Substitutions in a minibinder against Escherichia coli ribosome-recycling factor

The target is ribosome-recycling factor from Escherichia coli.

Target sequence: MISDIRKDAEVRMDKCVEAFKTQISKIRTGGGGTEERRKDLTKIVRGEAEQARVAVRNVRRDANDKVKALLKDKEISEDDDRRSQDDVQKLTDAAIKKIEAALADKEAELMQF

Starting binder sequence: MSEEERERELARRRRTLEEILELAKQAGNEQLAKSVAQSLADGDLYPSDEALWRRVAEEELAQ

Every structure and every effect on binding described here comes from computation rather than a laboratory test.

The first mutant combines Asp42→His and Val56→Lys in the binder, and its predicted grip on the target tightens. The starting design has no reliable placement, whereas now His42, on the binder's second helix, rests against the target's Arg61 and hydrogen bonds to it. Lys56, on the third helix, forms a salt bridge with the target's Glu100, despite lying near the similarly charged target Arg53. Either substitution could be responsible. The pair becomes the incumbent, the best design so far.

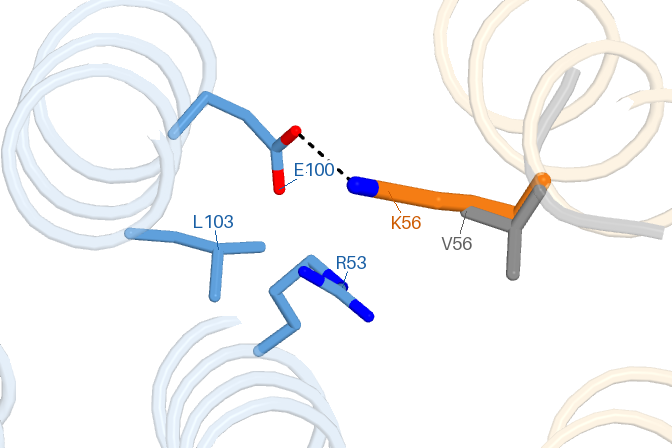
Val56→Lys beside target Arg53, Glu100 and Leu103, with the old side chain gray, the new one orange and target residues blue. Here and below, any dashes link polar atoms that lie close in one sampled model; the description keeps to bonds found in a majority of the models.

Against the incumbent, Lys56→Gly is predicted to make a poorer binder. The salt bridge to target Glu100 goes, and no dependable binding arrangement emerges. The lysine's reach and charge seem worth the nearness of target Arg53, although glycine's flexibility may also weaken the helix. Lys56 stays.

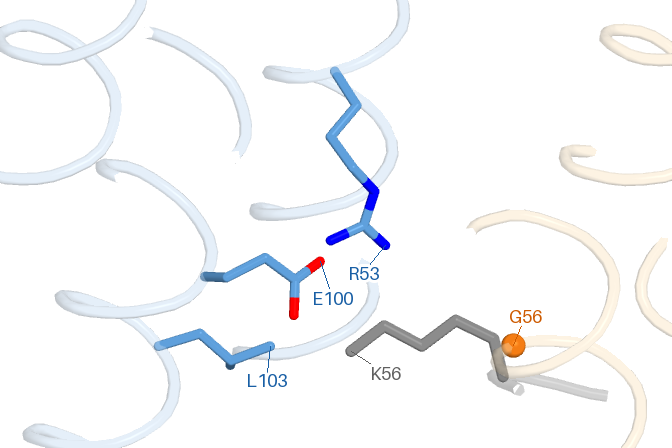
Lys56→Gly with target Arg53, Glu100 and Leu103.

The Gln31→Leu mutant is expected to be about as able to bind as the incumbent. On the binder's second helix, glutamine lies against target Glu50, and leucine touches both that residue and target Gln51. An extra nonpolar contact with these polar side chains apparently earns little, and Gln31 is kept.

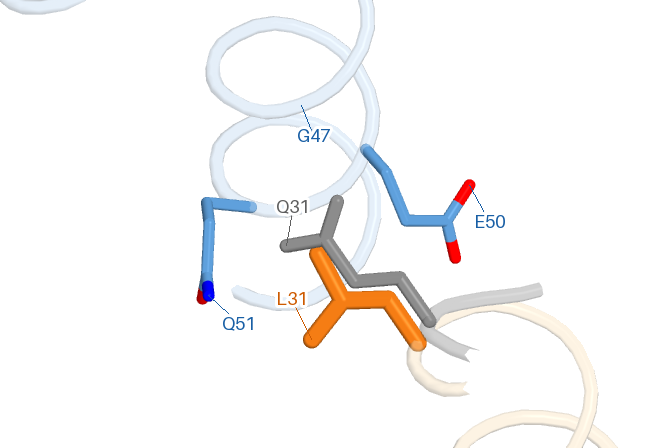
Gln31→Leu near target Gly47, Glu50 and Gln51.

With Leu32→Phe and Gln63→Asn, the modelled grip loosens. Leu32, on the second helix, only grazes target Glu50, and Gln63, at the binder's tip, just brushes target Arg46. The mutant cannot be placed with confidence. Such faint contacts do not explain the loss or say which substitution causes it, and neither is adopted.

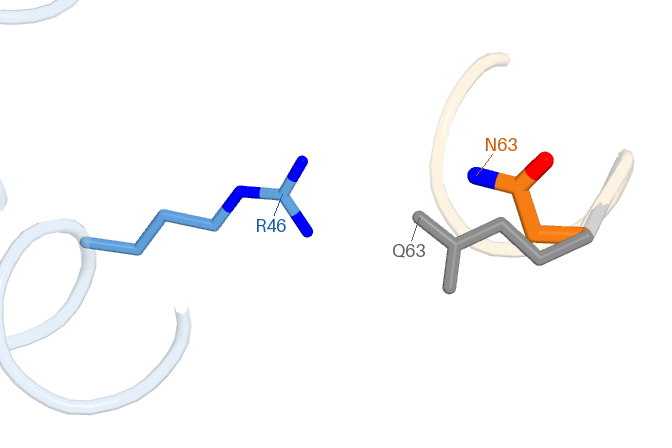
Gln63→Asn, overlaid on the earlier design's pose, beside target Arg46.

Leu52→Pro is predicted to leave a far poorer binder than the incumbent. Leucine sits in the third helix and leans on target Glu100, while the proline version has no settled position on the target. Proline lacks the backbone hydrogen that a helix uses for bonding, so it probably distorts the helix as well as removing the leucine's contact. It is discarded.

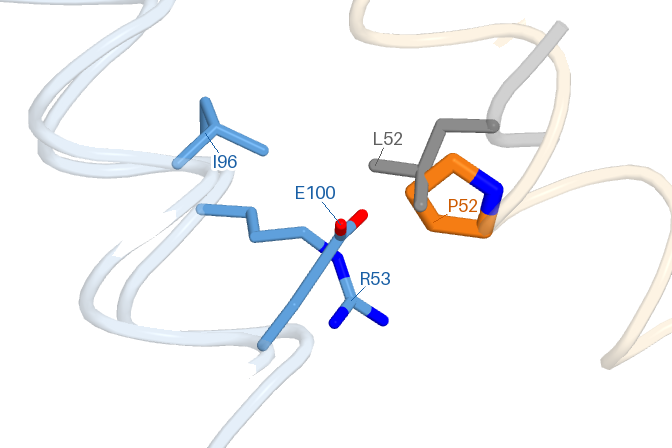
Leu52→Pro among target Arg53, Ile96 and Glu100.

The mutant carrying Ser48→His and Gln63→Glu is expected to be much less able to bind. Ser48, at the start of the third helix, hydrogen bonds to target Gln89 and Asp93, while Gln63 hardly reaches target Arg46. No convincing complex remains. A histidine ring may not fit where a small hydroxyl serves two partners, but the pairing leaves that unproven. The incumbent stands.

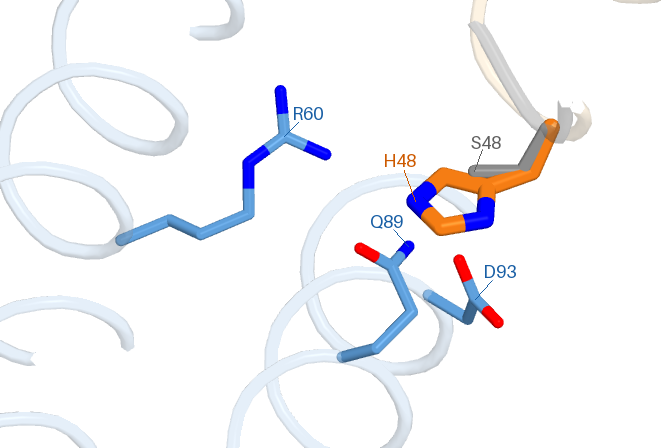
Ser48→His, placed on the earlier design's pose, with target Arg60, Gln89 and Asp93.

Asp49→Met together with Lys56→Ala loosens the computed grip greatly. In the incumbent's third helix, Asp49 lies against target Arg57 and forms a salt bridge with target Arg60, while Lys56 pairs with target Glu100. Two uncharged replacements remove both bridges, which plausibly explains why the placement becomes uncertain. The share due to Asp49 is unknown, and both charged residues are retained.

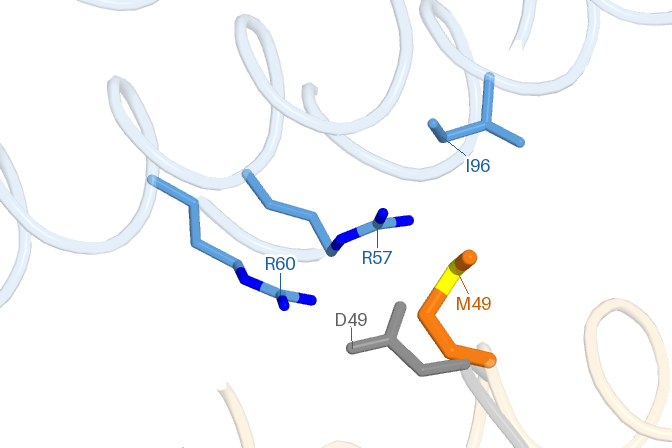
Asp49→Met, superimposed on the earlier design's pose, near target Arg57, Arg60 and Ile96.

Compared with the incumbent, Tyr46→Trp is predicted to bind more weakly. Tyr46, in the loop before the third helix, lays its ring against target Arg60 and hydrogen bonds to target Asn64. With tryptophan, the docking is no longer reliable. It is still aromatic, but it is bulkier and lacks the hydroxyl, so this spot seems to need tyrosine's particular shape and polar tip. Tyr46 remains.

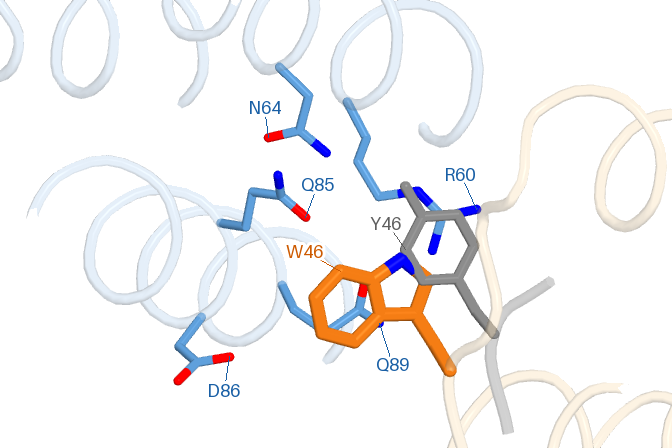
Tyr46→Trp with target Arg60, Asn64 and Gln89 among the surrounding residues.

The Trp53→Glu mutant is expected to be far less able to bind. The binder's tryptophan, on the third helix, rests on target Arg57, and the glutamate version finds no clear way to sit. An acid might look like the natural partner for arginine, but arginine also offers a flat face and a hydrocarbon stem. The result suggests that nonpolar surface matters more here, and the substitution is dropped.

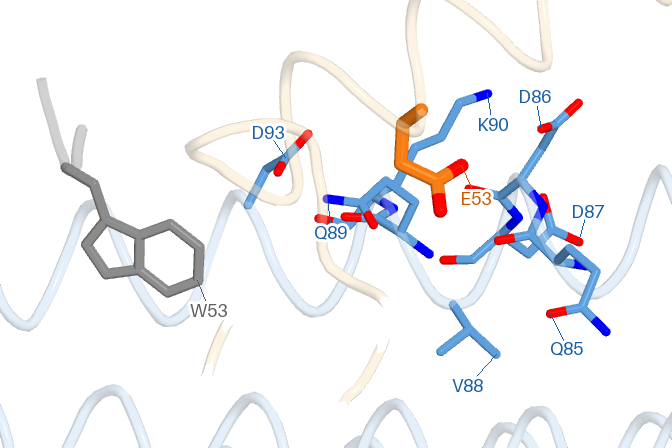
Trp53→Glu, laid onto the earlier design's pose, with target residues including Gln89, Lys90 and Asp93.

With Leu32→Ala, the predicted grip loosens sharply. The leucine has only a glancing contact with target Glu50, yet the alanine mutant loses any dependable placement. That contact cannot readily account for the effect. One possibility is that a longer nonpolar side chain helps hold the binder's own helices together. The incumbent is unchanged.

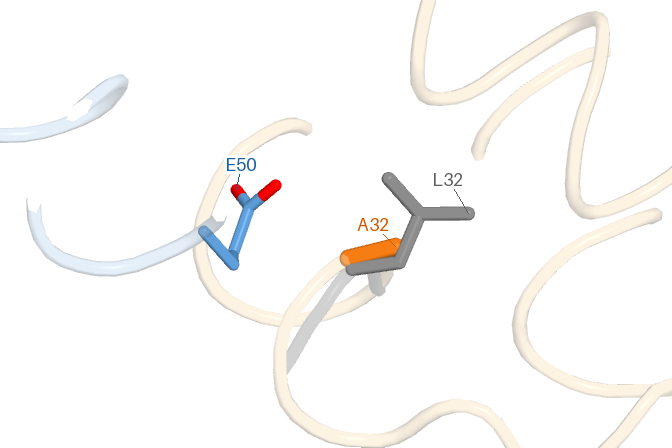
Leu32→Ala, shown on the earlier design's pose, beside target Glu50.

Against the incumbent, His42→Glu with Leu52→Asp is predicted to give a much poorer binder. His42 had been touching and hydrogen bonding to target Arg61, and Leu52 had been pressed against target Glu100; the mutant's position is unresolved. Asp52 would bring negative charge close to that glutamate, a likely source of repulsion, though Glu42 may also contribute. Neither goes forward.

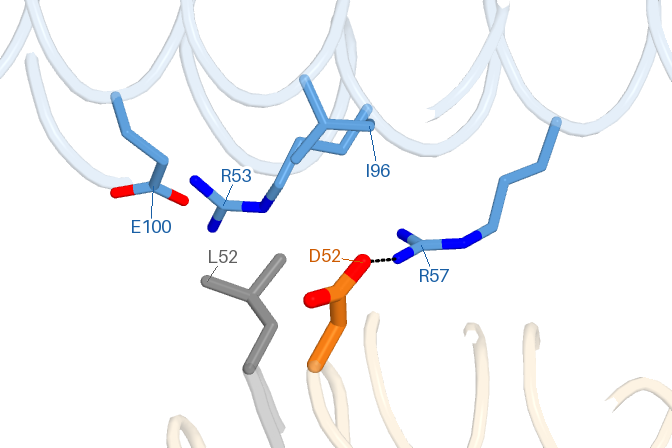
Leu52→Asp near target Arg53, Arg57, Ile96 and Glu100.

The mutant with Gln31→Asn and Leu52→Met is expected to be less able to bind. The original residues meet target Glu50 and Glu100 respectively, and the new pair yields no trustworthy complex. Both substitutions are chemically mild, one shortening an amide and the other trading a branched nonpolar chain for a flexible one. This mutant alone cannot separate them, and it is set aside.

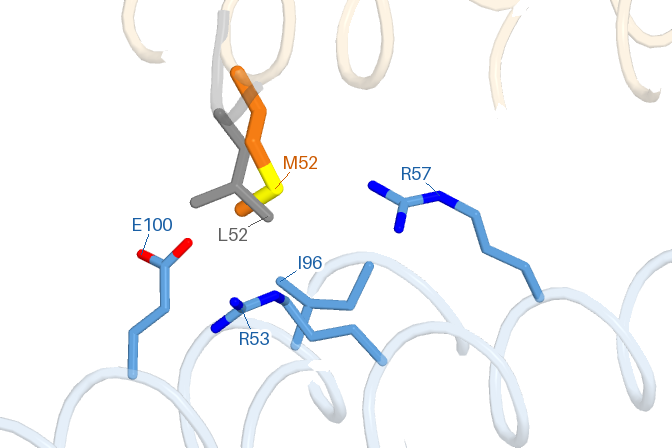
Leu52→Met with target Arg53, Arg57, Ile96 and Glu100.

With Gln31→Asn alone, the modelled grip neither tightens nor loosens appreciably. The shorter side chain only skims target Glu50, so the fuller contact made by glutamine seems dispensable. This also points to Leu52→Met as the likely cause of the previous loss, suggesting that leucine's shape matters beyond its being nonpolar. The incumbent keeps Gln31.

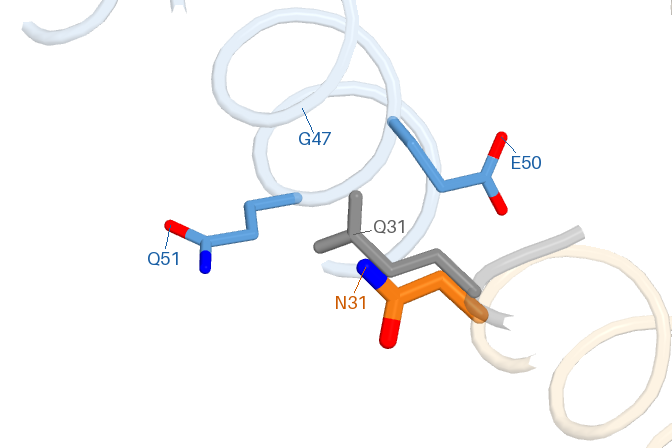
Gln31→Asn beside target Gly47, Glu50 and Gln51.

Asp44→Glu is predicted to make a better binder than the incumbent. In the loop between the binder's second and third helices, aspartate already forms a salt bridge with target Arg61. Glutamate preserves the bridge and also lies against the arginine. Its extra methylene group probably supplies the reach for a closer fit with the same charge. This mutant becomes the incumbent.

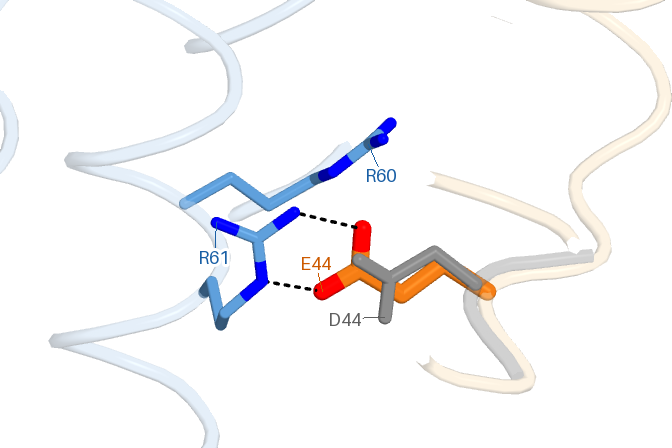
Asp44→Glu facing target Arg60 and Arg61.

The mutant combining Leu32→Met and Trp53→Met is expected to be better able to bind. Met32 grazes target Glu50 as leucine did, and Met53 takes over the tryptophan's contact with target Arg57, so a ring is evidently not essential there. Elsewhere, the binder's Glu44 gains a salt bridge with target Arg60. The flexible methionines may let the binder settle differently, but neither can be credited alone. Both enter the incumbent.

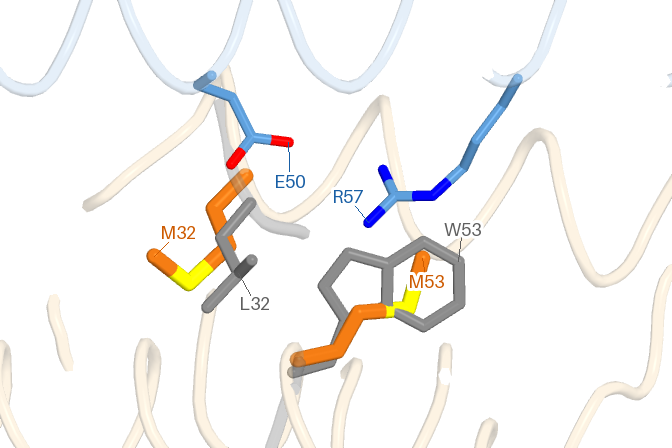
Trp53→Met and Leu32→Met with target Glu50 and Arg57.

With Ser48→Thr and Glu60→Ala, the predicted grip loosens greatly. In the incumbent, Ser48 hydrogen bonds to target Gln89 and Asp93, and Glu60, late in the binder's third helix, forms a salt bridge with target Arg46. The mutant has no secure placement. Threonine keeps a hydroxyl but adds a methyl group that could crowd it, while alanine gives up the bridge. Either might matter, and the pair is rejected.

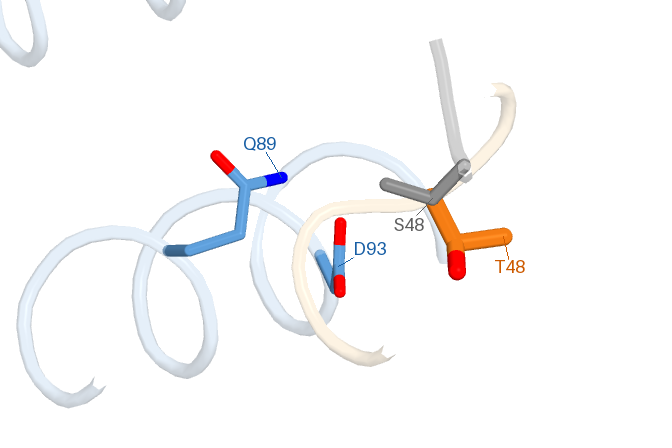
Ser48→Thr, overlaid on the earlier design's pose, with target Gln89 and Asp93.

Against the incumbent, Tyr46→Glu with Ser48→Gln is predicted to leave a far poorer binder. The tyrosine touches target Arg60 and Gln89 and hydrogen bonds to target Asn64, while the serine bonds to target Gln89 and Asp93. Replacing both leaves the docking uncertain, probably because two long polar chains cannot reproduce the fit of a ring and a short hydroxyl. The incumbent holds.

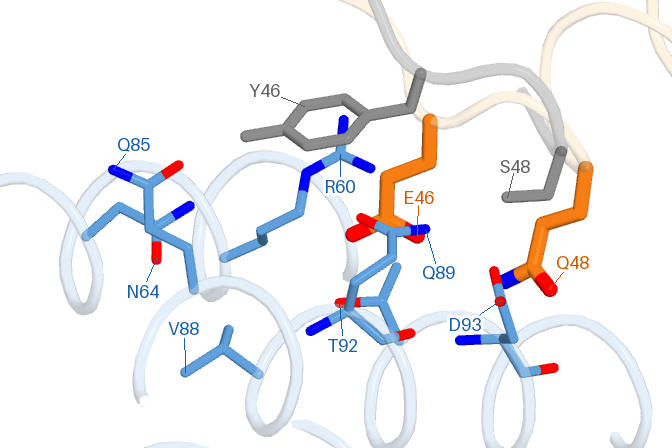
Tyr46→Glu and Ser48→Gln, placed on the earlier design's pose, near target Arg60, Asn64, Gln89 and Asp93.

The mutant carrying Glu50→Ile and Glu60→Ala is expected to be far better able to bind, and it becomes the incumbent. Position 50, on the binder's third helix, makes no lasting target contact before or after, and Ala60 forfeits the salt bridge to target Arg46. Elsewhere, binder Gln31 gains contact with target Gly47 and binder Asp49 with target Arg57, while binder Glu59 comes near the like-charged target Glu107. These shifts do not clearly explain so large a gain. Removing two acids may steady the binder's helices, but neither substitution is tested alone. Since Ala60 is tolerated here, Thr48 becomes the likelier culprit in the earlier pairing.

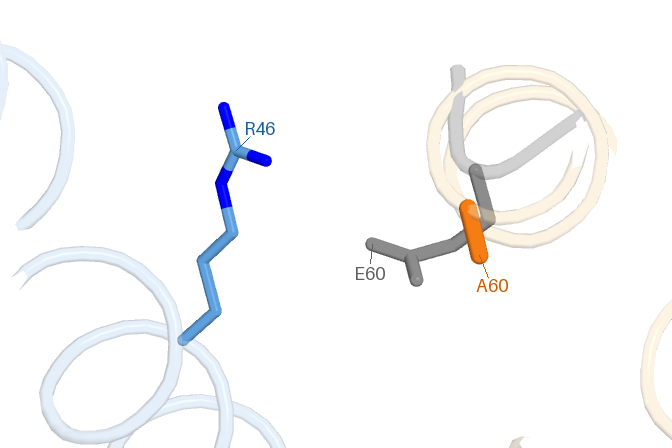
Glu60→Ala beside target Arg46.

This mutant is the best design overall, with a confidently modelled interface and far better predicted binding than the start. It carries Leu32→Met, Asp42→His, Asp44→Glu, Glu50→Ile, Trp53→Met, Val56→Lys and Glu60→Ala.

Final binder sequence: MSEEERERELARRRRTLEEILELAKQAGNEQMAKSVAQSLAHGELYPSDIALMRRKAEEALAQ

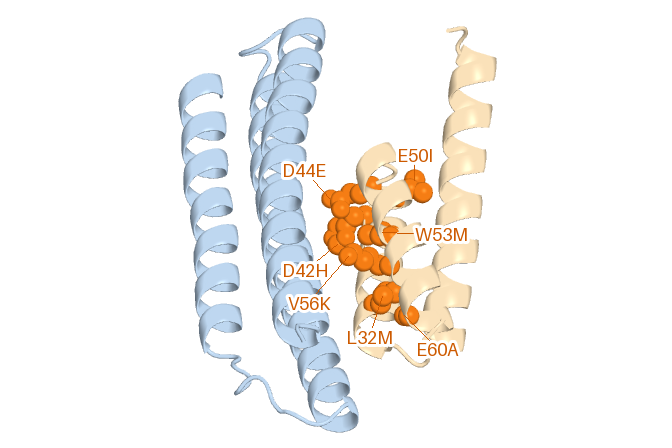
The whole final complex, with the target pale blue, the binder pale orange and side chains that differ from the start as orange spheres.

The target presents a helical face rich in charged residues, and the predictions favor meeting its arginines with both acids and packing surface. Binder Glu44 bridges to target Arg60 and Arg61, and binder Asp49 to target Arg57 and Arg60. Around these, the binder's His42 rests on target Arg61, its Met53 on target Arg57, and its Tyr46 on target Arg60 and Gln89, with a hydrogen bond to target Asn64.

On the target's acidic side, the predictions favor a lysine at binder position 56 and a leucine at 52, both meeting target Glu100. They also appear to favor a small serine at binder position 48 for target Gln89 and Asp93, though every replacement there comes with a second substitution. At the edge, binder Glu59 pairs with target Arg46, and binder Ser35 hydrogen bonds to target Glu50; neither is varied. Binder Gln31 bonds to the backbone of target Gly47 in the final design, but that position tolerates leucine and asparagine earlier on.

Within the binder, the predictions argue against proline at 52, tryptophan at 46, glutamate at 53, glycine at 56 and alanine at 32, and less directly against aspartate or methionine at 52 and anything larger than serine at 48. They favor methionine at 32 and isoleucine with alanine at 50 and 60 in the combinations tried, even though these residues make little or no contact with the target.